Researcher: A proline sits within one of the helices at this site. The target is a MarR family winged helix-turn-helix transcriptional regulator from Paenarthrobacter, or possibly one domain of it, and the design is a minibinder.

Target sequence: MPDAIKSNLQAEINGRLTTLVNRANSLIIESVNEALQDFELTPTQYASLAMLGCNQGISSAKLARLVNVTPQSMGTIVSKFEERALVTRQPAEIHSRVMTLTLTKQGFKLMQAADDAVRIIERRITGSFSQAEIELFKALLRRIGDTETV

Starting binder: MDPIDEFFEIFQELAPSYDSPDESFVQAIQRELKRRNPEWSFEDVEDVFADGWYEYQKTGRGPKF

In silico complex, binder last:
């Protein structure tokens, strides 16, 4: 096997968007975890509370889709939220078998305080970017998210 | 039939064919829910699955692995 092919492969892999995005995501998650320690929330739990705050009365399956986790994982998250009195679970309507989720007052207050801490991390992460760079980067990430898989 | 009772009926029928409640098992339950209920959207199937799985996790209802 040619040595030049072996030595260039690592450089190519390290420069790929998939590699760079995974590394950036890992750093962001680590930073958000640190900011969320005092709230006893994981980043996924914070994202779940925040998304539910914007989408009151949705099912746990829909919440799982919005935060990109499995329904099984969301079940565990919802159970912990109920234990902490952050969320209530109730039928969508009389005689409905579909359960929906609502933030309690305590859940909303915790979500807002955690969101304030996460916004500080957002500003730190983007602090070396111009506003134009931030908007372009967001636009490119949205275009990737809109791509259908084949 | 109550959708949650149907979830547990499927759970019980499929569980002996699986070593653990892995992704293949989860997908098999969802496919069978859809097959038995072709008028349900995929979101309906996911809602029933999520609520049934929550009950399994909370109470231990259903077969053991």
């Amino acid at each position: 096997m040619p040595d030049a092919i072996k030595s260039n492969l690592q450089a190519e892999i390290n420069g790929r968007l998939t590699t760079l995005v995974n590394r950036a995501n890992s750093l962001i998650i680590e930073s958000v975890n640190e900011a969320l320690q005092d709230f006893e929330l994981t980043p996924t739990q914070y994202a779940s509370l925040a998304m539910l705050g914007c989408n009151q009365g949705i099912s746990s399956a829909k919440l799982a889709r919005l935060v990109n986790v499995t329904p099984q994982s969301m079940g565990t998250i919802v159970s912990k939220f109920e234990e902490r009195a952050l969320v209530t679970r109730q039928p969508a309507e009389i005689h409905s078998r579909v359960m929906t989720l609502t933030l309690t007052k305590q859940g909303f207050k915790l979500m807002q305080a955690a969101d304030d801490a996460v916004r500080i991390i957002e500003r730190r992460i983007t602090g070396s970017f111009s506003q134009a760079e931030i908007e372009l980067f967001k636009a490119l990430l949205r275009r990737i998210g809109d791509t259908e898989t084949v | 039939m109550d959708p949650i009772d149907e979830f547990f009926e499927i759970f019980q029928e499929l569980a002996p064919s699986y070593d653990s409640p892995d992704e293949s098992f989860v997908q098999a339950i969802q496919r069978e829910l859809k097959r038995r209920n072709p008028e349900w959207s995929f979101e309906d199937v996911e809602d029933v699955f999520a609520d049934g799985w929550y009950e399994y996790q909370k109470t231990g209802r259903g077969p053991k692995f």

How do they meet?

Modeller: That proline is the target's Pro71. The binder lays its third helix across it and Gln72, also reaching target Arg65, Arg89 and the region from Arg97 to Met99. Every structure and binding change here is computed, with none measured experimentally. Each mutant is compared with the parent sequence, the best binder up to that point.

Researcher: What does p.Pro3Val do in the binder's first helix?

Modeller: Predicted affinity rises. Pro3 only grazes target Arg97, whereas valine packs against it, although binder Asp2 loses its salt bridge to that arginine. Nonpolar contact with the long arginine side chain may outweigh an exposed charge pair. Val3 joins the parent sequence.

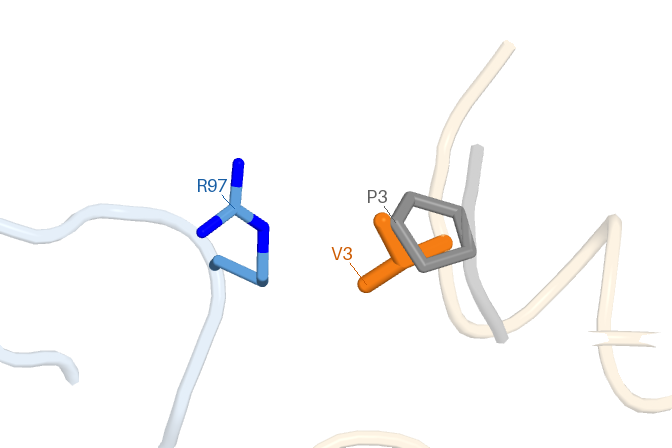
Close-up of p.Pro3Val beside target Arg97, with the old side chain gray, the new one orange and target residues blue. Only one of the repeated predictions is pictured each time, with dashes for its possible hydrogen bonds; a bond that most other predictions lack is treated as absent in the text.

Researcher: What about p.Val26Leu, p.Glu46Met, p.Asp47Tyr and p.Ala50Tyr together?

Modeller: The modelled interface deteriorates sharply, and the mutant is dropped. In the parent sequence, Val26 brushes target Gln72, Glu46 pairs with target Arg65, Asp47 hydrogen-bonds to target Ser59, and Ala50 rests on target Ala61. The mutant has no reliable placement. Losing two acids or crowding in two rings could be responsible, but the effects cannot be separated.

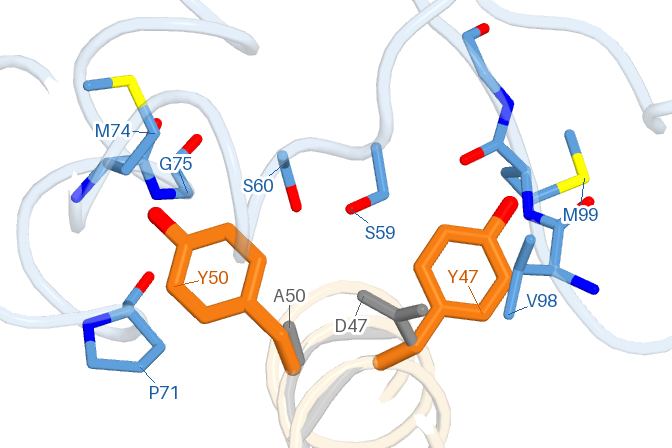
The p.Asp47Tyr and p.Ala50Tyr substitutions, laid onto the earlier design's pose, near target Ser59, Ser60, Pro71 and Val98.

Researcher: And p.Gln57Lys, in the third helix?

Modeller: It underperforms in silico. Gln57 hydrogen-bonds to the backbone of target Gln72, while lysine finds no lasting contact. In this setting the amide seems better placed to reach the target, and glutamine stays.

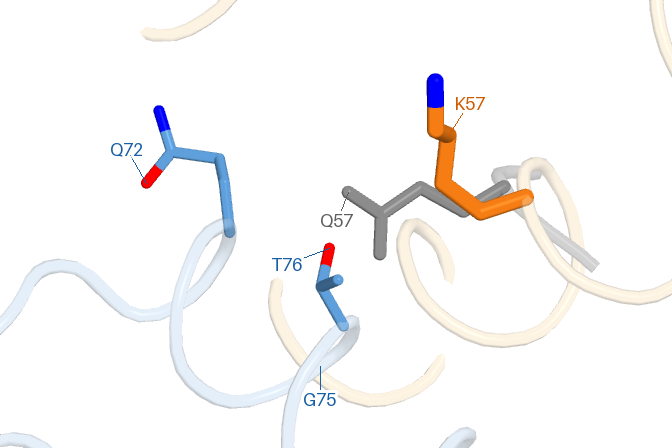
Close-up of p.Gln57Lys with target Gln72, Gly75 and Thr76.

Researcher: How does a mutant with p.Ala15Ser, p.Asp51Asn, p.Glu55Leu and p.Thr59Asp fare?

Modeller: It is strongly disfavored by the calculation and set aside. Of the four original residues, only Asp51 consistently touches the target, forming a salt bridge with Arg89 and both packing on Met99 and hydrogen-bonding to its backbone. Asparagine keeps the shape but removes the charge. That makes it a suspect, though the mutant's binding mode is uncertain and the other substitutions may contribute.

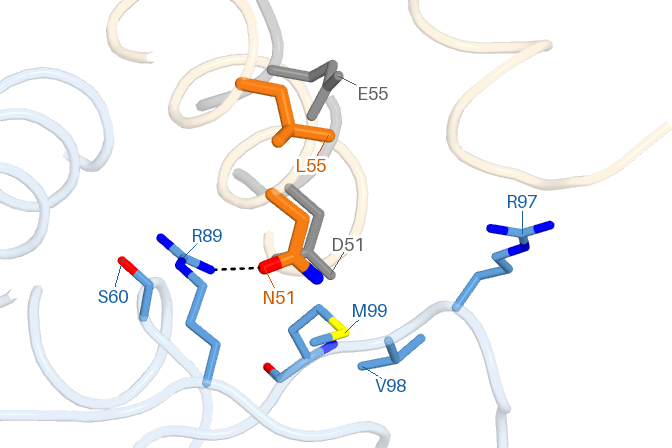
Close-up of p.Asp51Asn and p.Glu55Leu with target Arg89, Arg97, Val98 and Met99.

Researcher: Suppose p.Val3Ile is paired with p.Asp47Leu?

Modeller: Predicted affinity falls steeply, so neither is kept. Val3 packs against target Arg97, and Asp47 lies on target Val98 while bonding to the Ser59 side of the site. No dependable complex emerges for the mutant. Isoleucine is a modest change, whereas leucine cannot make the aspartate's hydrogen bond, so I suspect position 47 more.

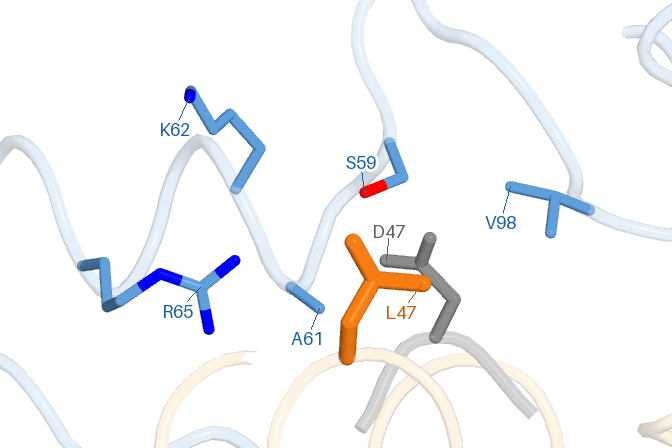
Close-up of p.Asp47Leu with target Ser59, Ala61, Lys62, Arg65 and Val98.

Researcher: What happens with p.Glu46Asp, also in the third helix?

Modeller: It is expected to reduce affinity, and Glu46 remains. Both acids form a salt bridge with target Arg65, so the contacts do not explain the difference, even though aspartate is one carbon shorter.

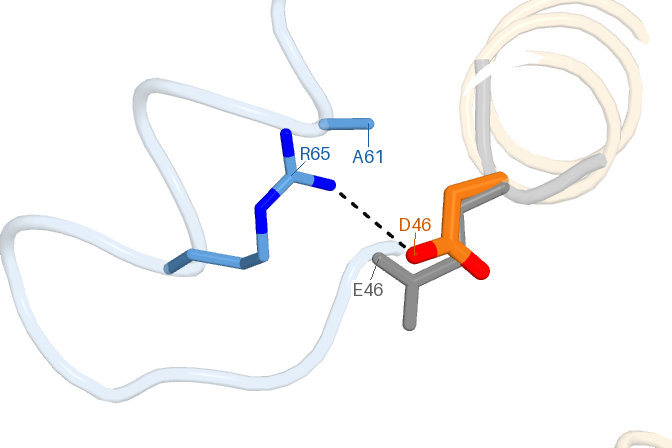
Close-up of p.Glu46Asp with target Ala61 and Arg65.

Researcher: What about p.Val3Gly with p.Asp47Trp?

Modeller: This mutant underperforms badly in silico and is discarded. It cannot be placed with confidence. Glycine removes the side chain that meets target Arg97, and tryptophan puts a large ring where a small acid bonds to target Ser59. Either could matter, although Asp47 has now been replaced in three poorly predicted mutants.

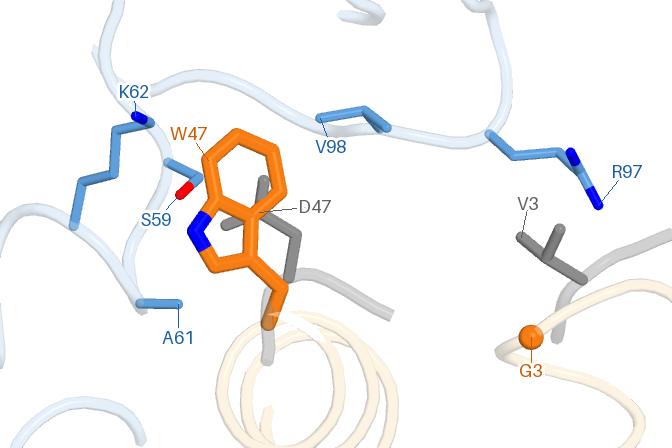
Close-up of p.Asp47Trp and p.Val3Gly with target Ser59, Lys62, Arg97 and Val98.

Researcher: And p.Glu43Tyr with p.Glu46Tyr?

Modeller: The calculation heavily disfavors the pair, and both glutamates stay. They face target Arg65, Glu43 through packing and Glu46 through a salt bridge. Tyrosine can stack on arginine, but here no convincing arrangement is found. Added bulk, lost negative charge or both may be the reason.

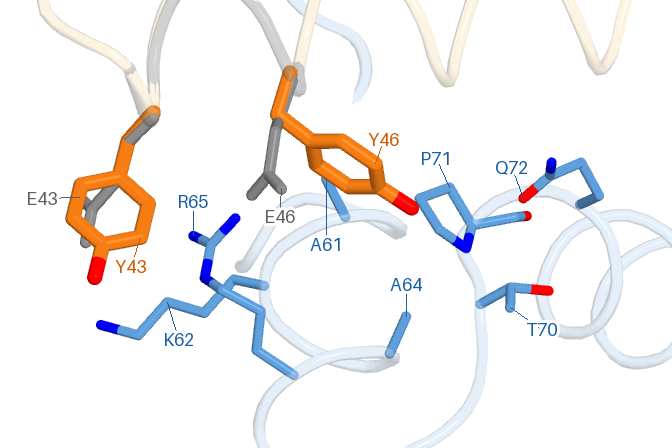
The p.Glu43Tyr and p.Glu46Tyr substitutions, laid onto the earlier design's pose, near target Lys62, Arg65 and Pro71.

Researcher: What does p.Tyr54Val do, further along that helix?

Modeller: Predicted affinity drops a long way, and the parent sequence is unchanged. Tyr54 covers target Gly75, Val78, Ser79 and Arg89, and hydrogen-bonds to target Glu82. Valine has less reach and no hydroxyl, and the mutant's position becomes uncertain. With these particular neighbors, the binder appears to depend on the tyrosine.

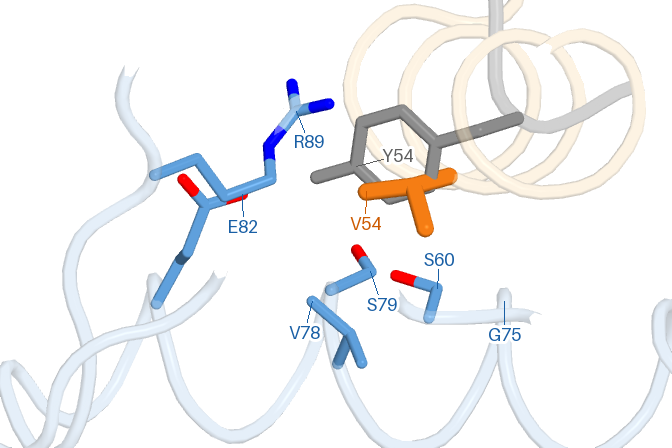
Close-up of p.Tyr54Val with target Gly75, Val78, Ser79, Glu82 and Arg89.

Researcher: How about p.Trp40Gln, in the loop before the third helix?

Modeller: The modelled interface deteriorates severely, so Trp40 is retained. Its ring lies against target Arg97, a good partner for an aromatic face, while the mutant has no trustworthy binding mode. The tryptophan might also support the binder's own fold, so the lost contact need not be the whole cause.

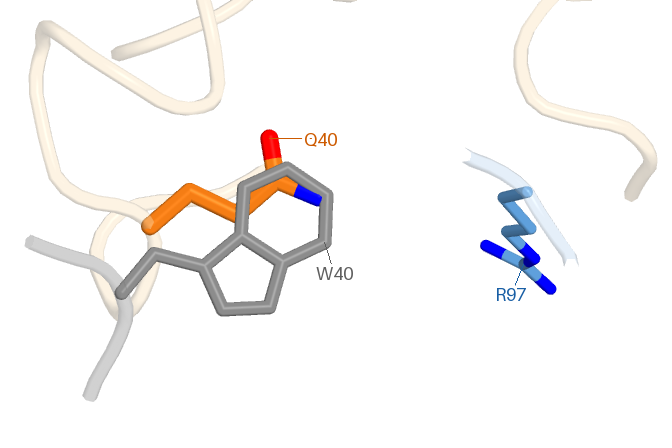
Close-up of p.Trp40Gln with target Arg97.

Researcher: And p.Val26Ala, in the second helix?

Modeller: It outperforms the parent sequence in silico and is carried forward. Valine and alanine both just skim target Gln72, so the contacts offer no clear explanation. Alanine's greater preference for helices is one possibility.

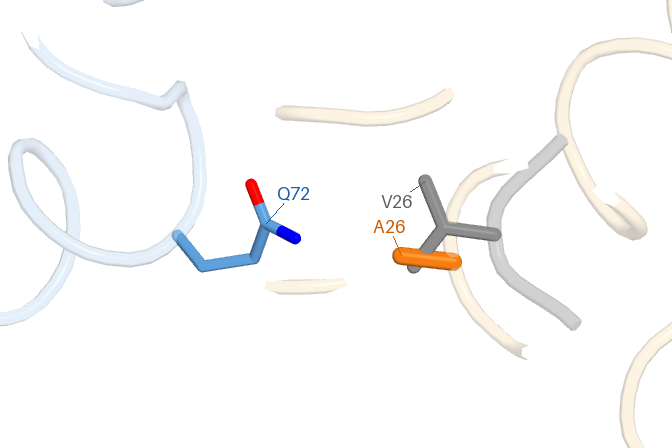
Close-up of p.Val26Ala with target Gln72.

Researcher: What comes of p.Asp51Asn with p.Arg61Lys, p.Pro63Arg and p.Lys64Arg?

Modeller: They are expected to reduce affinity greatly, and none is adopted. The last three lie in the binder's terminal loop, which has no steady hold on the target. Asp51 again loses the charge that pairs with target Arg89, and again the complex is unresolved. The repetition points toward that acid without isolating it.

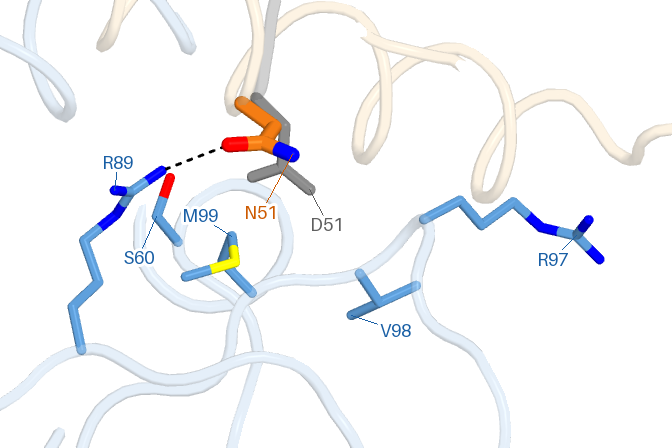
Close-up of p.Asp51Asn with target Ser60, Arg89 and Met99.

Researcher: What about combining p.Ile4Met, p.Tyr54Val, p.Gln57Lys and p.Pro63Val?

Modeller: The modelled interface improves, and all four enter the parent sequence. Val54 packs on the same four target residues as tyrosine, without the bond to Glu82. Lys57 rests against target Thr76, replacing glutamine's hydrogen bonds to Thr76 and the Gln72 backbone. Positions 4 and 63 make no regular target contact, before or after.

Elsewhere, target Gln72 exchanges a hydrogen bond with binder Glu23 for one with the backbone of binder Pro21. Target Arg97 gains a salt bridge from binder Asp44 and firmer packing from binder Trp40. The substitutions at 54 and 57 were each disfavored alone, so context matters. The binder may settle differently, and it now has Ala26 too, but no single substitution can take the credit.

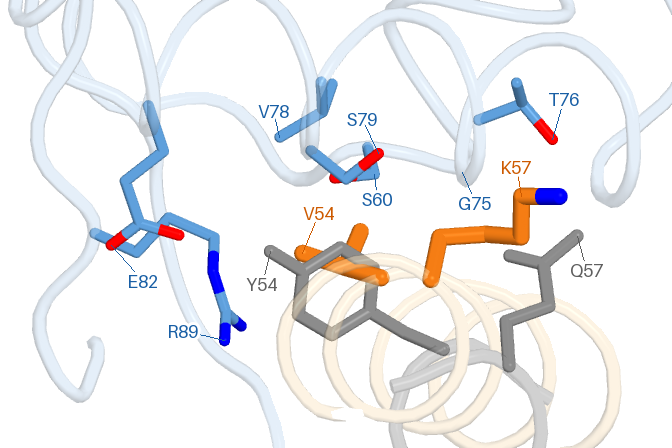
Close-up of p.Tyr54Val and p.Gln57Lys with target Gly75, Thr76, Val78, Ser79 and Arg89.

Researcher: How does p.Asp22Ser with p.Glu46Met compare?

Modeller: Predicted affinity falls substantially, and the pair is rejected. Loop position 22 hardly touches target Gln72 with either side chain. Met46 still packs on target Pro71 but cannot form glutamate's salt bridge with target Arg65, and new packing of binder Val48 on target Arg97 does not compensate. Removing two negative charges opposite an arginine-rich site may be the cost, though their shares are unknown.

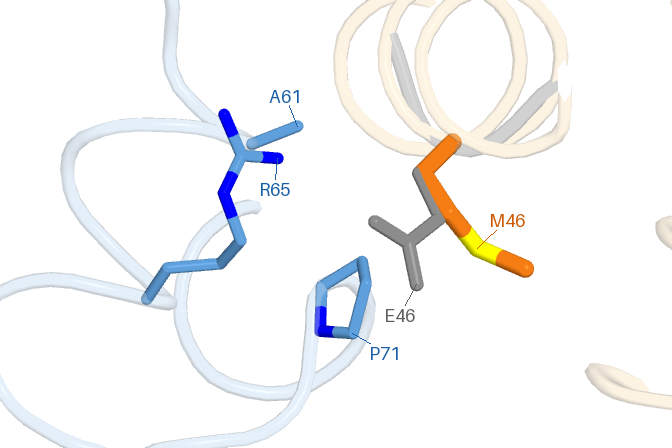
Close-up of p.Glu46Met with target Ala61, Arg65 and Pro71.

Researcher: And p.Arg31Ala together with p.Phe49Leu?

Modeller: This mutant is favored by the calculation and becomes the parent sequence. Position 31, in the second helix, stays clear of the target. Phe49 touches target Pro71 and Gln72, whereas leucine touches just the proline. Binder Ala50 now reaches that proline too, while binder Pro21 loses its backbone bond to Gln72. A smaller hydrophobic side chain may let the helix nestle closer, although removing the arginine could also help.

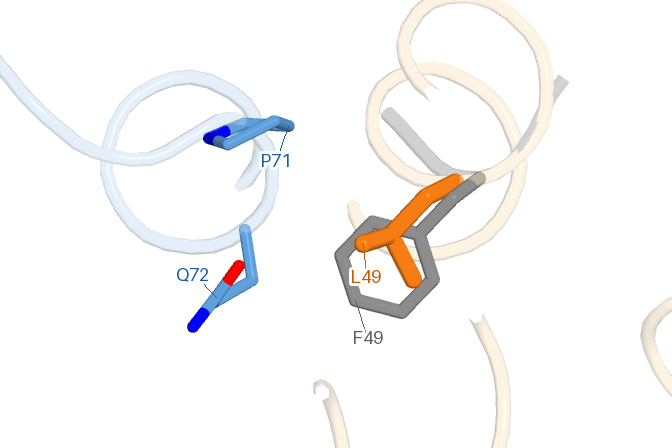
Close-up of p.Phe49Leu with target Pro71 and Gln72.

Researcher: What does p.Asp51His do by itself?

Modeller: It is expected to reduce affinity, so Asp51 stays. Histidine still packs on target Met99, but the bond to that residue's backbone disappears and the salt bridge with target Arg89 becomes a hydrogen bond. Contacts shift elsewhere: binder Glu43, Asp47 and Val48 gain some, while Ala50 and Lys58 lose some. Together with the asparagine mutants, this suggests a small, negatively charged side chain suits the position.

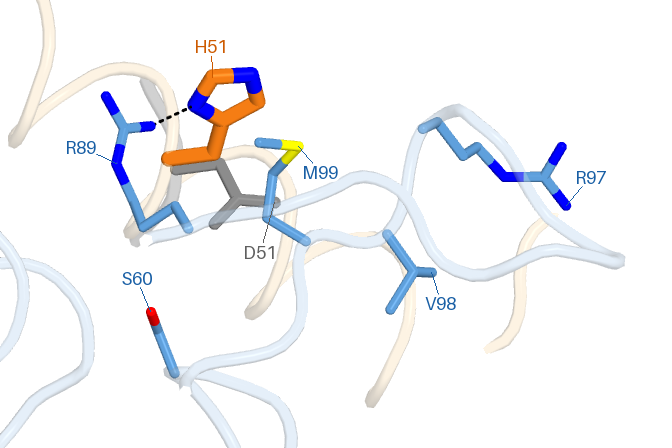
Close-up of p.Asp51His with target Ser60, Arg89 and Met99.

Researcher: What about p.Glu46Asp with p.Lys58Ser?

Modeller: Predicted affinity is essentially unchanged, and the parent sequence stands. Asp46 keeps the packing on target Pro71 but loses the bridge to target Arg65, and binder Trp40 slips off target Arg97. Near the end of the third helix, Ser58 gives up lysine's salt bridge with target Glu82. Evidently these contacts can go without a net predicted cost here, so the Arg65 bridge alone probably does not explain the Met46 mutant.

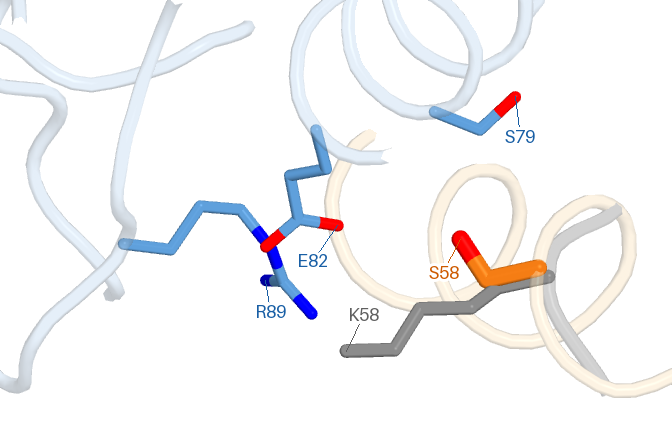
Close-up of p.Lys58Ser, from the double mutant, with target Ser79, Glu82 and Arg89.

Researcher: And p.Lys58Ser alone?

Modeller: It performs about level in silico and is not adopted. Lys58 packs and pairs with target Glu82 but also sits near the positive charge of target Arg89. Serine only brushes target Ser79 and Glu82, so attraction and repulsion may be lost in similar measure. This also implies that Asp46 costs little in the present background, unlike earlier.

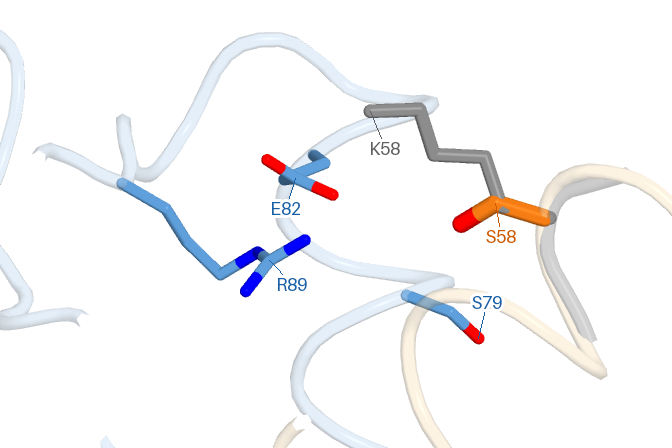
Close-up of p.Lys58Ser with target Ser79, Glu82 and Arg89.

Researcher: Which design is best overall?

Modeller: The one carrying p.Pro3Val, p.Ile4Met, p.Val26Ala, p.Arg31Ala, p.Phe49Leu, p.Tyr54Val, p.Gln57Lys and p.Pro63Val. It far outperforms the starting binder in silico, and its interface is confidently modelled.

Final binder: MDVMDEFFEIFQELAPSYDSPDESFAQAIQAELKRRNPEWSFEDVEDVLADGWVEYKKTGRGVKF

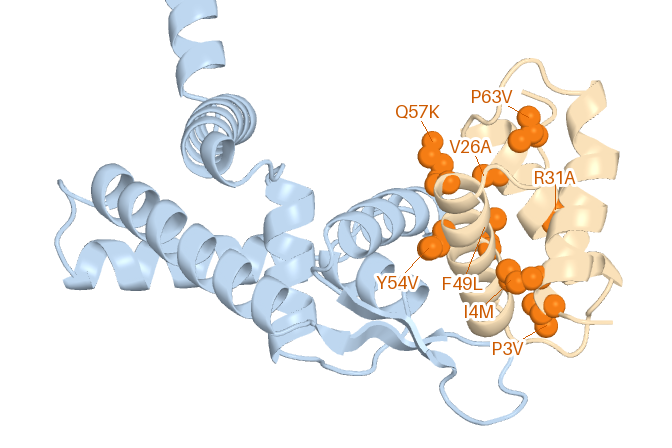
The whole final complex, with the target pale blue, the binder pale orange and side chains that differ from the start as orange spheres.

Researcher: So what does this target want from a binder?

Modeller: The predictions favor a helix with acids facing the target's arginines and compact hydrophobic residues between them. Asp51, against target Arg89 and Met99, has the clearest support. Asp47 at target Ser59 is supported only by combined mutants. Position 46 suits an acid near target Arg65, preferably glutamate, and Asp44 and Glu55 add bridges to target Arg97 and Arg89.

For packing, they favor Leu49 and Ala50 on target Pro71, Val3 and Trp40 on target Arg97, and a small Ala26 beside target Gln72. Trp53, never varied, spans target Gln72, Gly75 and Thr76. Val54 and Lys57 are favored only as part of their combination, while position 58 accepts lysine or serine.

The predictions argue against neutralizing Asp51, exchanging the interface acids for bulky hydrophobic or aromatic residues, replacing Trp40 with glutamine, and shrinking Tyr54 without accompanying changes.